Fitting a minibinder to an AP-4 sigma subunit

A methionine sits on one of the helices that line a surface of the AP-4 complex subunit sigma-1/sw-like protein from Daphnia. That surface is the target of a helical minibinder of 78 residues. The structures and binding effects described here, however plausible, are predictions and not measurements.

Target sequence: MFRFCAISNLNGEVKFSHYFESVLCAVTNLEREVVQECLNTGDKQGVIKRSDCLAVFKREGILCVVIGAVPSANVNIASDLLHCFAFILTNHLKNKTEMQTVHNKEVIHNILTQMVRGSVLETRISHIPALHDFQMQGGSEY

Starting binder: MTKLEKLKEIMEDLAKKADEGKYSEDERYAIFPIKWALKYIEEGKEEKVEYLAKHAIRVFKRYPRLKEYAEKIEKVMN

Predicted complex (target, then binder):
Amino acid sequence: MFRFCAISNLNGEVKFSHYFESVLCAVTNLEREVVQECLNTGDKQGVIKRSDCLAVFKREGILCVVIGAVPSANVNIASDLLHCFAFILTNHLKNKTEMQTVHNKEVIHNILTQMVRGSVLETRISHIPALHDFQMQGGSEY
Amino acid sequence: MTKLEKLKEIMEDLAKKADEGKYSEDERYAIFPIKWALKYIEEGKEEKVEYLAKHAIRVFKRYPRLKEYAEKIEKVMN
Repeated sequence: MFRFCAISNLNGEVKFSHYFESVLCAVTNLEREVVQECLNTGDKQGVIKRSDCLAVFKREGILCVVIGAVPSANVNIASDLLHCFAFILTNHLKNKTEMQTVHNKEVIHNILTQMVRGSVLETRISHIPALHDFQMQGGSEY
Repeated sequence: MTKLEKLKEIMEDLAKKADEGKYSEDERYAIFPIKWALKYIEEGKEEKVEYLAKHAIRVFKRYPRLKEYAEKIEKVMN
């Protein structure tokens, strides 16, 4: 079961959070600790195994993308989700900056909602996503 | 038929079967990227389609019921 997705800068400041389960998964201290642990490895990607969480992470430029799951989660499935999400995300952000993340929160939530819906998947795979182009107006950071 | 048209045919067949409830939850997580590949096929974004197709080949090989789709996609990509 997947619990959260977090996107941070390289200082460990979480700029985007998405919780796949409602109230039971809203643990802000956990995601901050997990993000810091991921960054402390110094690796561009990897797996963090904790008693309370299984986390997979990938650096995308100056961002760290983290997916957190229950400790018993299948690491291969979590890693597959992370890599697919990171690819989709980087194709929709003009620049890999924390400002682009903050300004595209609704779009990022929509991508994640269509990828994971708790324990019951109701997403129709044959339905082409009705996502607008993720083009930001102007080329400046916000 | 073009590469994208061949991939579309394979991916739409798989997507239809997945929507009919023929696959487990874990298999649906593996199949899900096909939705995005179909979007990029519709948009003509071949490079993005190729990335997701290669991802699908690698992932589908882990699931007995998805191996046939991995082989079909791999044949088109080669």

Every replacement is made in the binder, and each trial is compared with the baseline, the best design so far.

Trial 1 combines p.Ala15His and p.Tyr51Asn. Ala15, in the binder's first helix, rests against target Ile125 and Ser126, and Tyr51, in the third, against target Phe87. Carrying both, the binder is predicted to bind far worse than the baseline. No reliable pose emerges. Histidine may crowd a space that suits alanine, but the two effects cannot be separated.

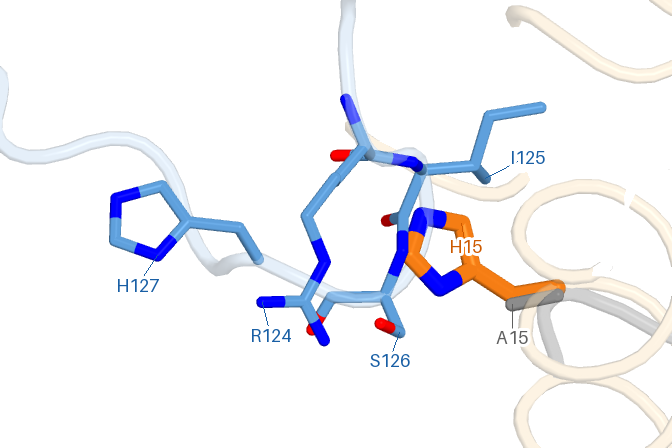
The p.Ala15His variant is laid onto the earlier pose near target Arg124 to His127, with the old side chain gray, the new one orange and target residues blue. These views use one predicted model apiece and draw its polar contacts as dashes; only those that persist from model to model count as bonds in the text.

Trial 2 makes p.Phe32Asn in the second helix, where the phenylalanine lies against target Met115. I'd call it a clear winner for predicted binding, by a large margin, and it enters the baseline. Asn32 keeps that contact and adds a hydrogen bond to the Met115 backbone, which a phenyl ring cannot make. The pose shifts, moving binder Ala15 onto target Val120 and Leu121. A smaller, polar side chain probably lets the helix seat better.

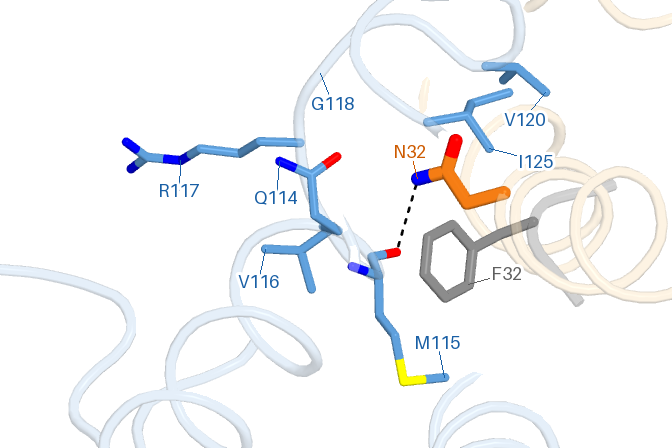
The p.Phe32Asn replacement is shown beside target Gln114, Met115 and Val116.

Trial 3 pairs p.Lys16Gln with p.Tyr40Leu. Lys16 only grazes target Leu121, and Tyr40 is on the fringe of target Phe87, Ile88 and Asn91. The computed outcome is a much less stable complex. Gln16 remains peripheral, Leu40 meets target Leu131, and binder Lys35 loses a hydrogen bond to target Gln114. These modest changes do not readily explain so large a drop.

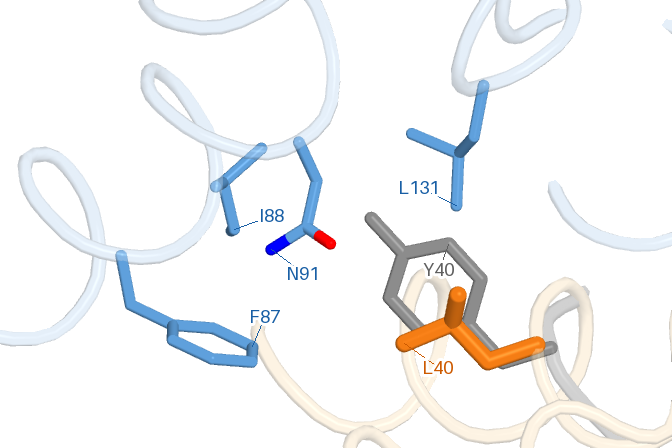
The p.Tyr40Leu replacement is shown with target Phe87, Ile88, Asn91 and Leu131.

Trial 4 makes p.Lys35Ile and p.Glu42Asp, both in the second helix. Lys35 hydrogen-bonds to target Gln114 and the Arg117 backbone and touches Val120, while Glu42 has no steady partner. With these, the binder is expected to bind better, and both are kept. In a shifted pose, Ile35 nestles against target Val120 and Thr123, and Asp42 and binder Glu12 form salt bridges with target Arg124. The hydrophobic fit, the charge pairing or both may be responsible.

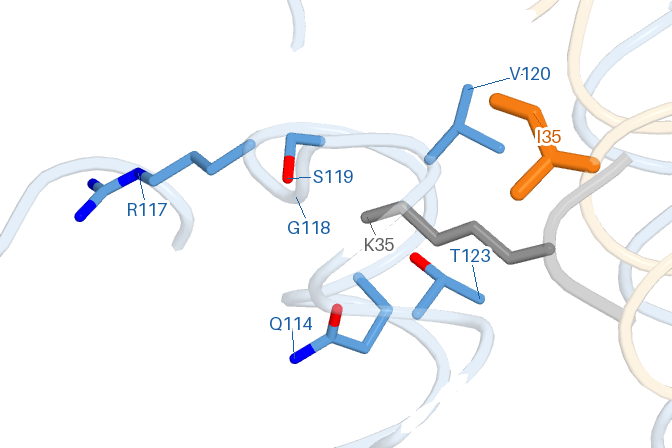
The p.Lys35Ile replacement is shown among target Gln114, Arg117, Val120 and Thr123.

Trial 5 makes p.Ala15Gly, removing a methyl group that touches target Val120. I'd count it a loss for predicted binding. Gly15 scarcely reaches Val120 or Leu121, and binder Trp36 and Leu38 lose contacts, although others form. In this setting the methyl group may help position the helices.

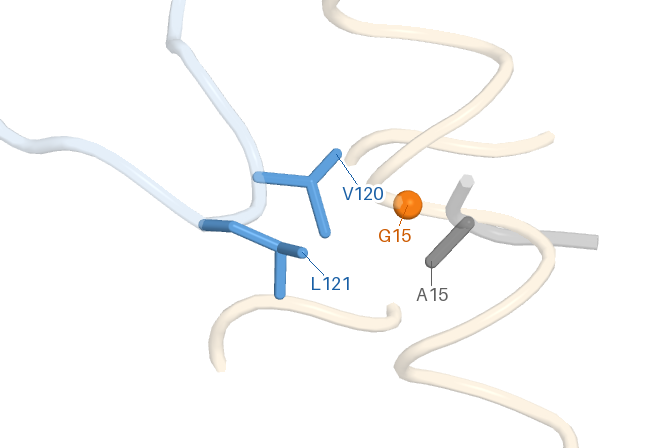
The p.Ala15Gly replacement is shown near target Val120 and Leu121.

Trial 6 makes p.Ser24Thr in a binder loop with no lasting target contact. The modelled complex is about as stable as before, and the baseline stays. Threonine also finds no partner, which probably explains the indifference.

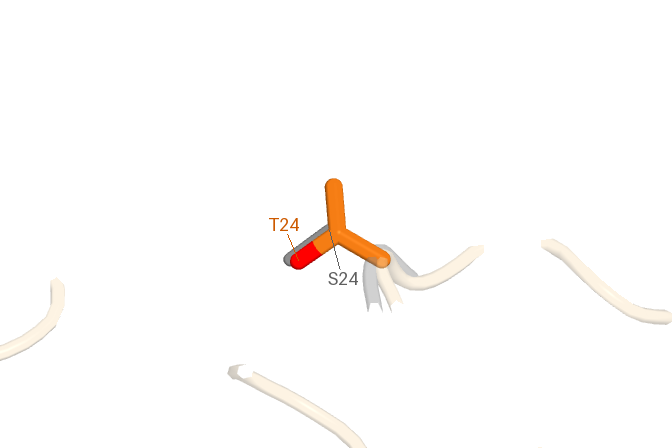
The p.Ser24Thr replacement is shown with no target residue near enough to draw.

Trial 7 combines p.Asp42Ser and p.Lys48Glu. Asp42 pairs with target Arg124, and Lys48, in the third helix, lies along target Phe87 and Asn91. Carrying these, the binder is predicted to bind much like the baseline, and neither is kept. Ser42 gives up the salt bridge and just brushes Asn91, while Glu48 retains the lysine's neighbours. The bridge may be dispensable, though the pose differs, which weakens that inference.

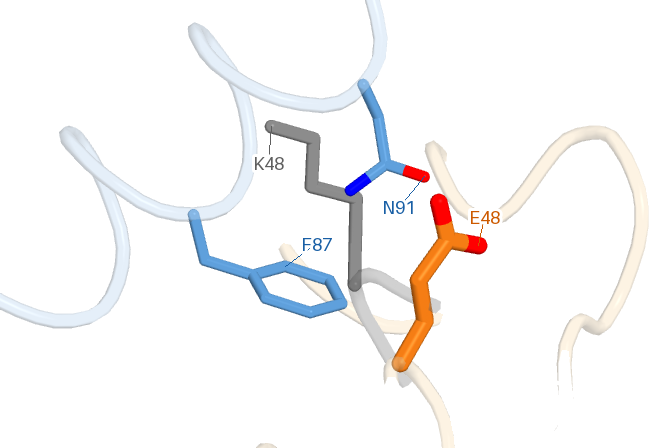
The p.Lys48Glu replacement is shown by target Phe87 and Asn91, with the old binder laid onto the new pose.

Trial 8 makes p.Tyr29Phe and p.Asp42Gln. Tyr29, in the second helix, sits against target Phe2, Ile77 and Val116, and Asp42 bridges to Arg124. I'd call the pair a heavy loss for predicted binding. Phe29 keeps the same neighbours, Gln42 has no steady partner, and binder Trp36 leaves target Met115 and Thr123. Since trial 7 tolerates losing the bridge, the missing tyrosine hydroxyl or the longer glutamine may matter, but neither is isolated.

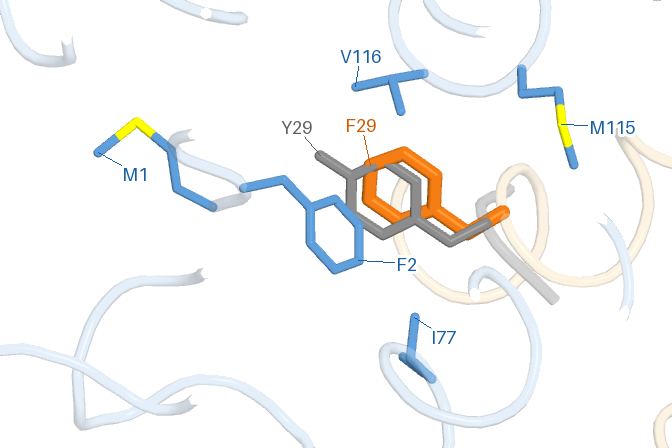
The p.Tyr29Phe replacement is shown against target Phe2, Ile77 and Val116.

Trial 9 brings together p.Ala15Gly, p.Tyr51Asp and p.Ala70Arg. Ala15 touches target Val120, Tyr51 touches target Phe87, and Ala70, in the fourth helix, has no steady contact. The computed outcome is a more stable complex, and all three join the baseline. Gly15 skims Val120, Asp51 still meets Phe87, and Arg70 finds no partner. Binder Tyr40 gains a hydrogen bond to target Asn91. Because Gly15 alone fares worse, the benefit probably involves one or both of the other replacements.

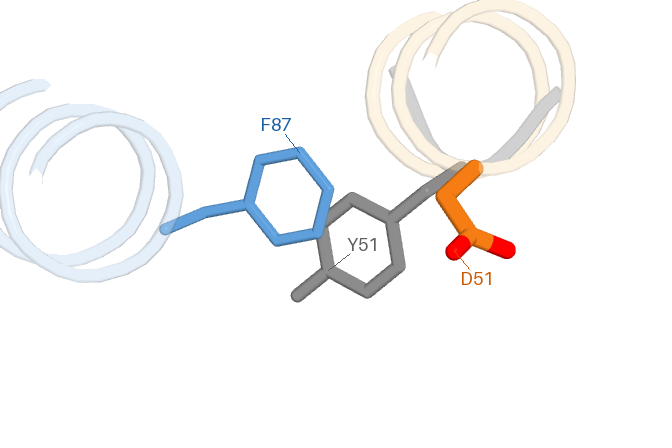
The p.Tyr51Asp replacement is shown beside target Phe87.

Trial 10 makes p.Lys39Tyr in the second helix. Lys39 hydrogen-bonds to the backbone of target Thr123 and Ser126 and to the Ser126 side chain, and runs alongside Arg124 and Ile128. With tyrosine here, the binder is expected to bind far worse. Tyr39 contacts only target Ile125, and binder Tyr40 loses its bond to target Asn91. A rigid ring probably cannot stand in for a flexible amine that serves several acceptors.

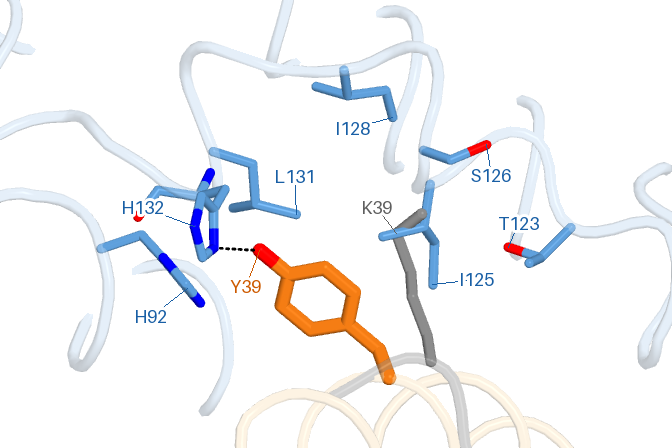
The p.Lys39Tyr replacement is shown near target Thr123, Ile125, Ser126 and Ile128.

Trial 11 makes p.Lys39Glu, reversing the charge of the lysine bonded to target Thr123 and Ser126. I'd rate it a major loss for predicted binding. Glu39 likewise touches only target Ile125. A carboxylate cannot donate hydrogen bonds to backbone carbonyls, so both substitutes suggest that the lysine's amine is what counts.

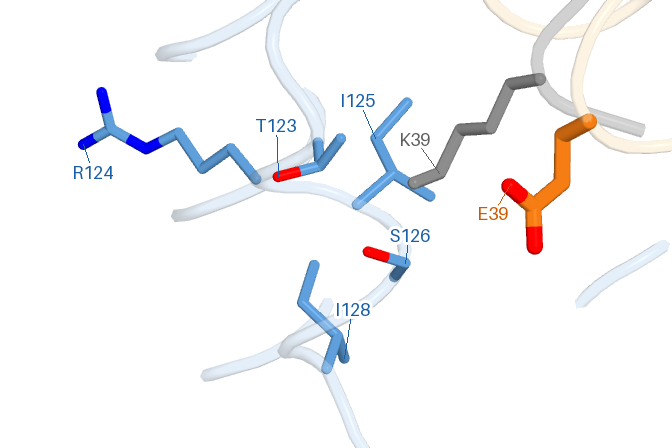
The p.Lys39Glu replacement is shown with target Thr123 to Ser126 and Ile128.

Trial 12 makes p.Leu38Trp, where the leucine leans on target Arg124. The modelled complex is greatly destabilized. Trp38 reaches target Val120 as well, but binder Glu12 loses its salt bridge to Arg124, and Lys39 loses packing against target Thr123. The bulky indole probably disturbs the arrangement around the arginine.

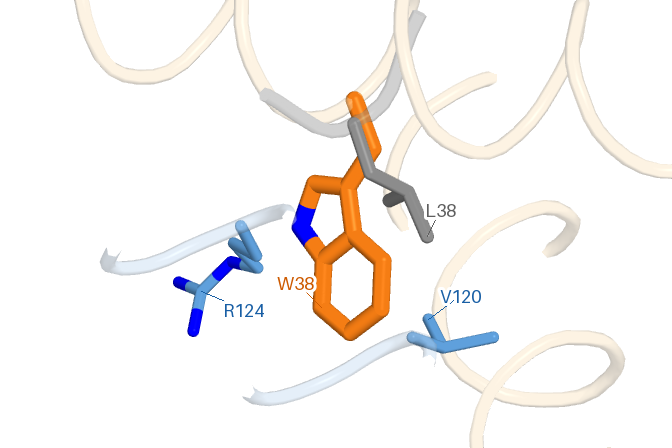
The p.Leu38Trp replacement is shown beside target Val120 and Arg124.

Trial 13 pairs p.Tyr29Leu with p.Arg62Glu. Tyr29 contacts target Phe2, Ile77 and Val116, while Arg62, in the third helix, touches target Asn76 and forms a salt bridge with Asp80. Carrying both, the binder is predicted to bind far worse. Leu29 keeps the tyrosine's neighbours, but Glu62 has no steady contact. An acid near Asp80 is a plausible cause, though the loss of tyrosine may contribute.

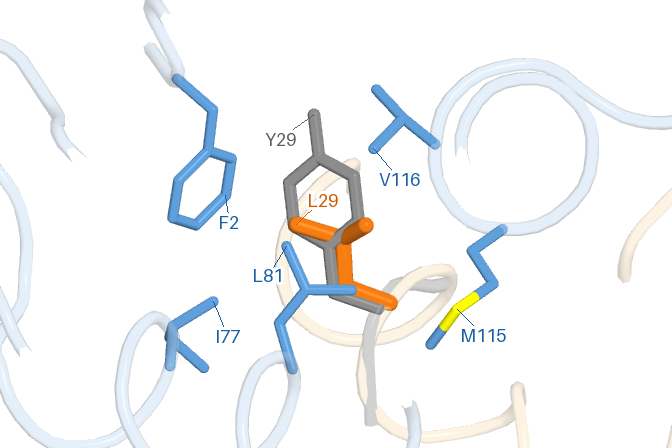
The p.Tyr29Leu replacement is shown among target Phe2, Ile77, Leu81 and Val116.

Trial 14 makes p.Glu12Tyr and p.Lys48Ser. Glu12, in the first helix, pairs with target Arg124, and Lys48 touches target Asn91. I'd call this a loss for predicted binding. The pose shifts, Tyr12 settles on target Leu121, and Ser48 meets target Phe87 and hydrogen-bonds to Asn91. These gains may not repay the lost salt bridge and the departure of binder Ile35 and Trp36 from target Thr123.

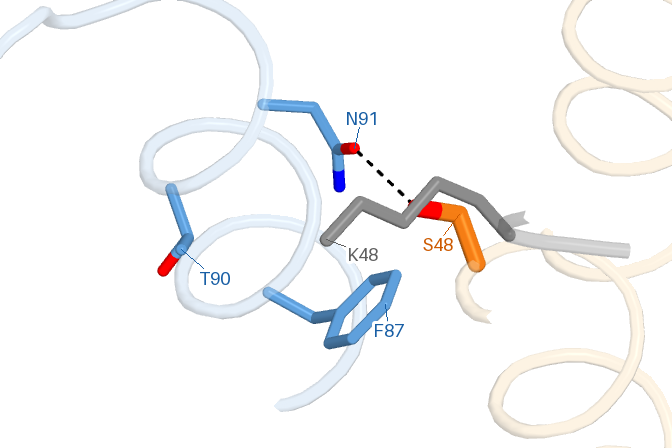
The p.Lys48Ser replacement is shown by target Phe87, Thr90 and Asn91.

Trial 15 combines p.Asp19Glu and p.Arg28Tyr. Asp19, in the first helix, hydrogen-bonds to the backbone of target Val120 and Leu121, and Arg28, in the second, to that of target Gln114, Met115 and Gly118. The computed outcome is a far less stable complex. Glu19 loses its bonds, and Tyr28 lies against target Arg117 and Val120, bonding to the latter's backbone. Both original side chains probably match the backbone geometry better.

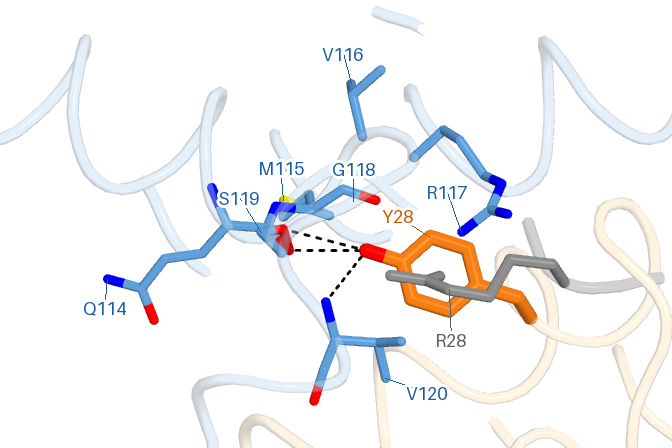
The p.Arg28Tyr replacement is shown along target Gln114 to Val120.

Trial 16 makes p.Asp19Met, p.Arg28His and p.Asp51Asn. Asp19 and Arg28 hold the target backbone between Gln114 and Leu121, and Asp51 touches target Phe87. With all three, the binder is expected to bind far worse. Met19 merely rests on Leu121, His28 has no steady partner, and Asn51 stays by Phe87. The lost backbone bonds are again the likeliest reason, although no replacement is isolated.

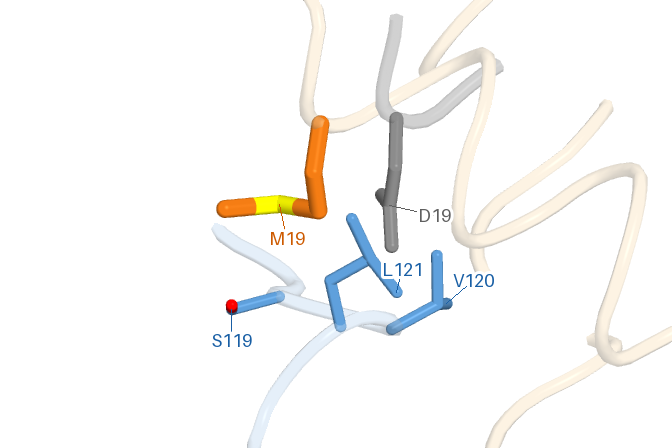
The p.Asp19Met replacement is shown near target Ser119, Val120 and Leu121.

The best design is that of trial 9, carrying p.Ala15Gly, p.Phe32Asn, p.Lys35Ile, p.Glu42Asp, p.Tyr51Asp and p.Ala70Arg. It is predicted to bind far better than the starting binder, with a confidently modelled interface.

Final binder: MTKLEKLKEIMEDLGKKADEGKYSEDERYAINPIIWALKYIDEGKEEKVEDLAKHAIRVFKRYPRLKEYREKIEKVMN

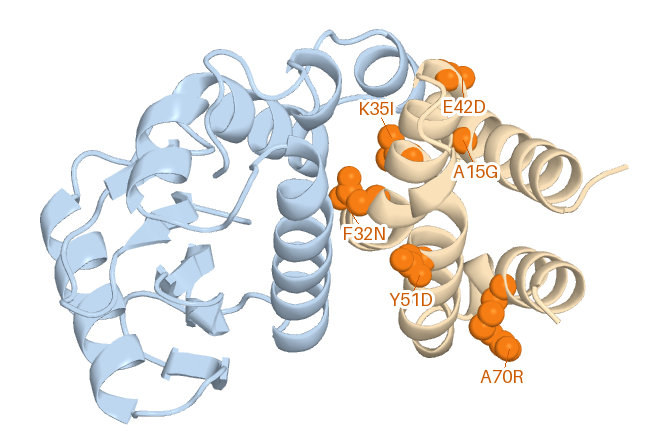
The whole final complex is shown with the target pale blue, the binder pale orange and the side chains that differ from the start as orange spheres.

The predictions favor a binder that hydrogen-bonds to the target's backbone from Gln114 to Ser126. The firmest evidence is for asparagine at binder position 32 and lysine at 39, with Asp19 and Arg28 supported only by combined replacements. Around these, the favored design places hydrophobic binder side chains: Tyr29 by target Phe2, Ile77 and Val116, Ile35 by target Val120, and Trp36 by target Ile88, Ile111 and Met115. Complementary charges complete the interface, with binder Glu12 and Asp42 facing target Arg124 and binder Arg62 facing target Asp80, though Asp42 may be dispensable. The predictions disfavor phenylalanine at binder position 32, tryptophan at 38, tyrosine or glutamate at 39 and, less certainly, histidine at 15 or an acid at 62.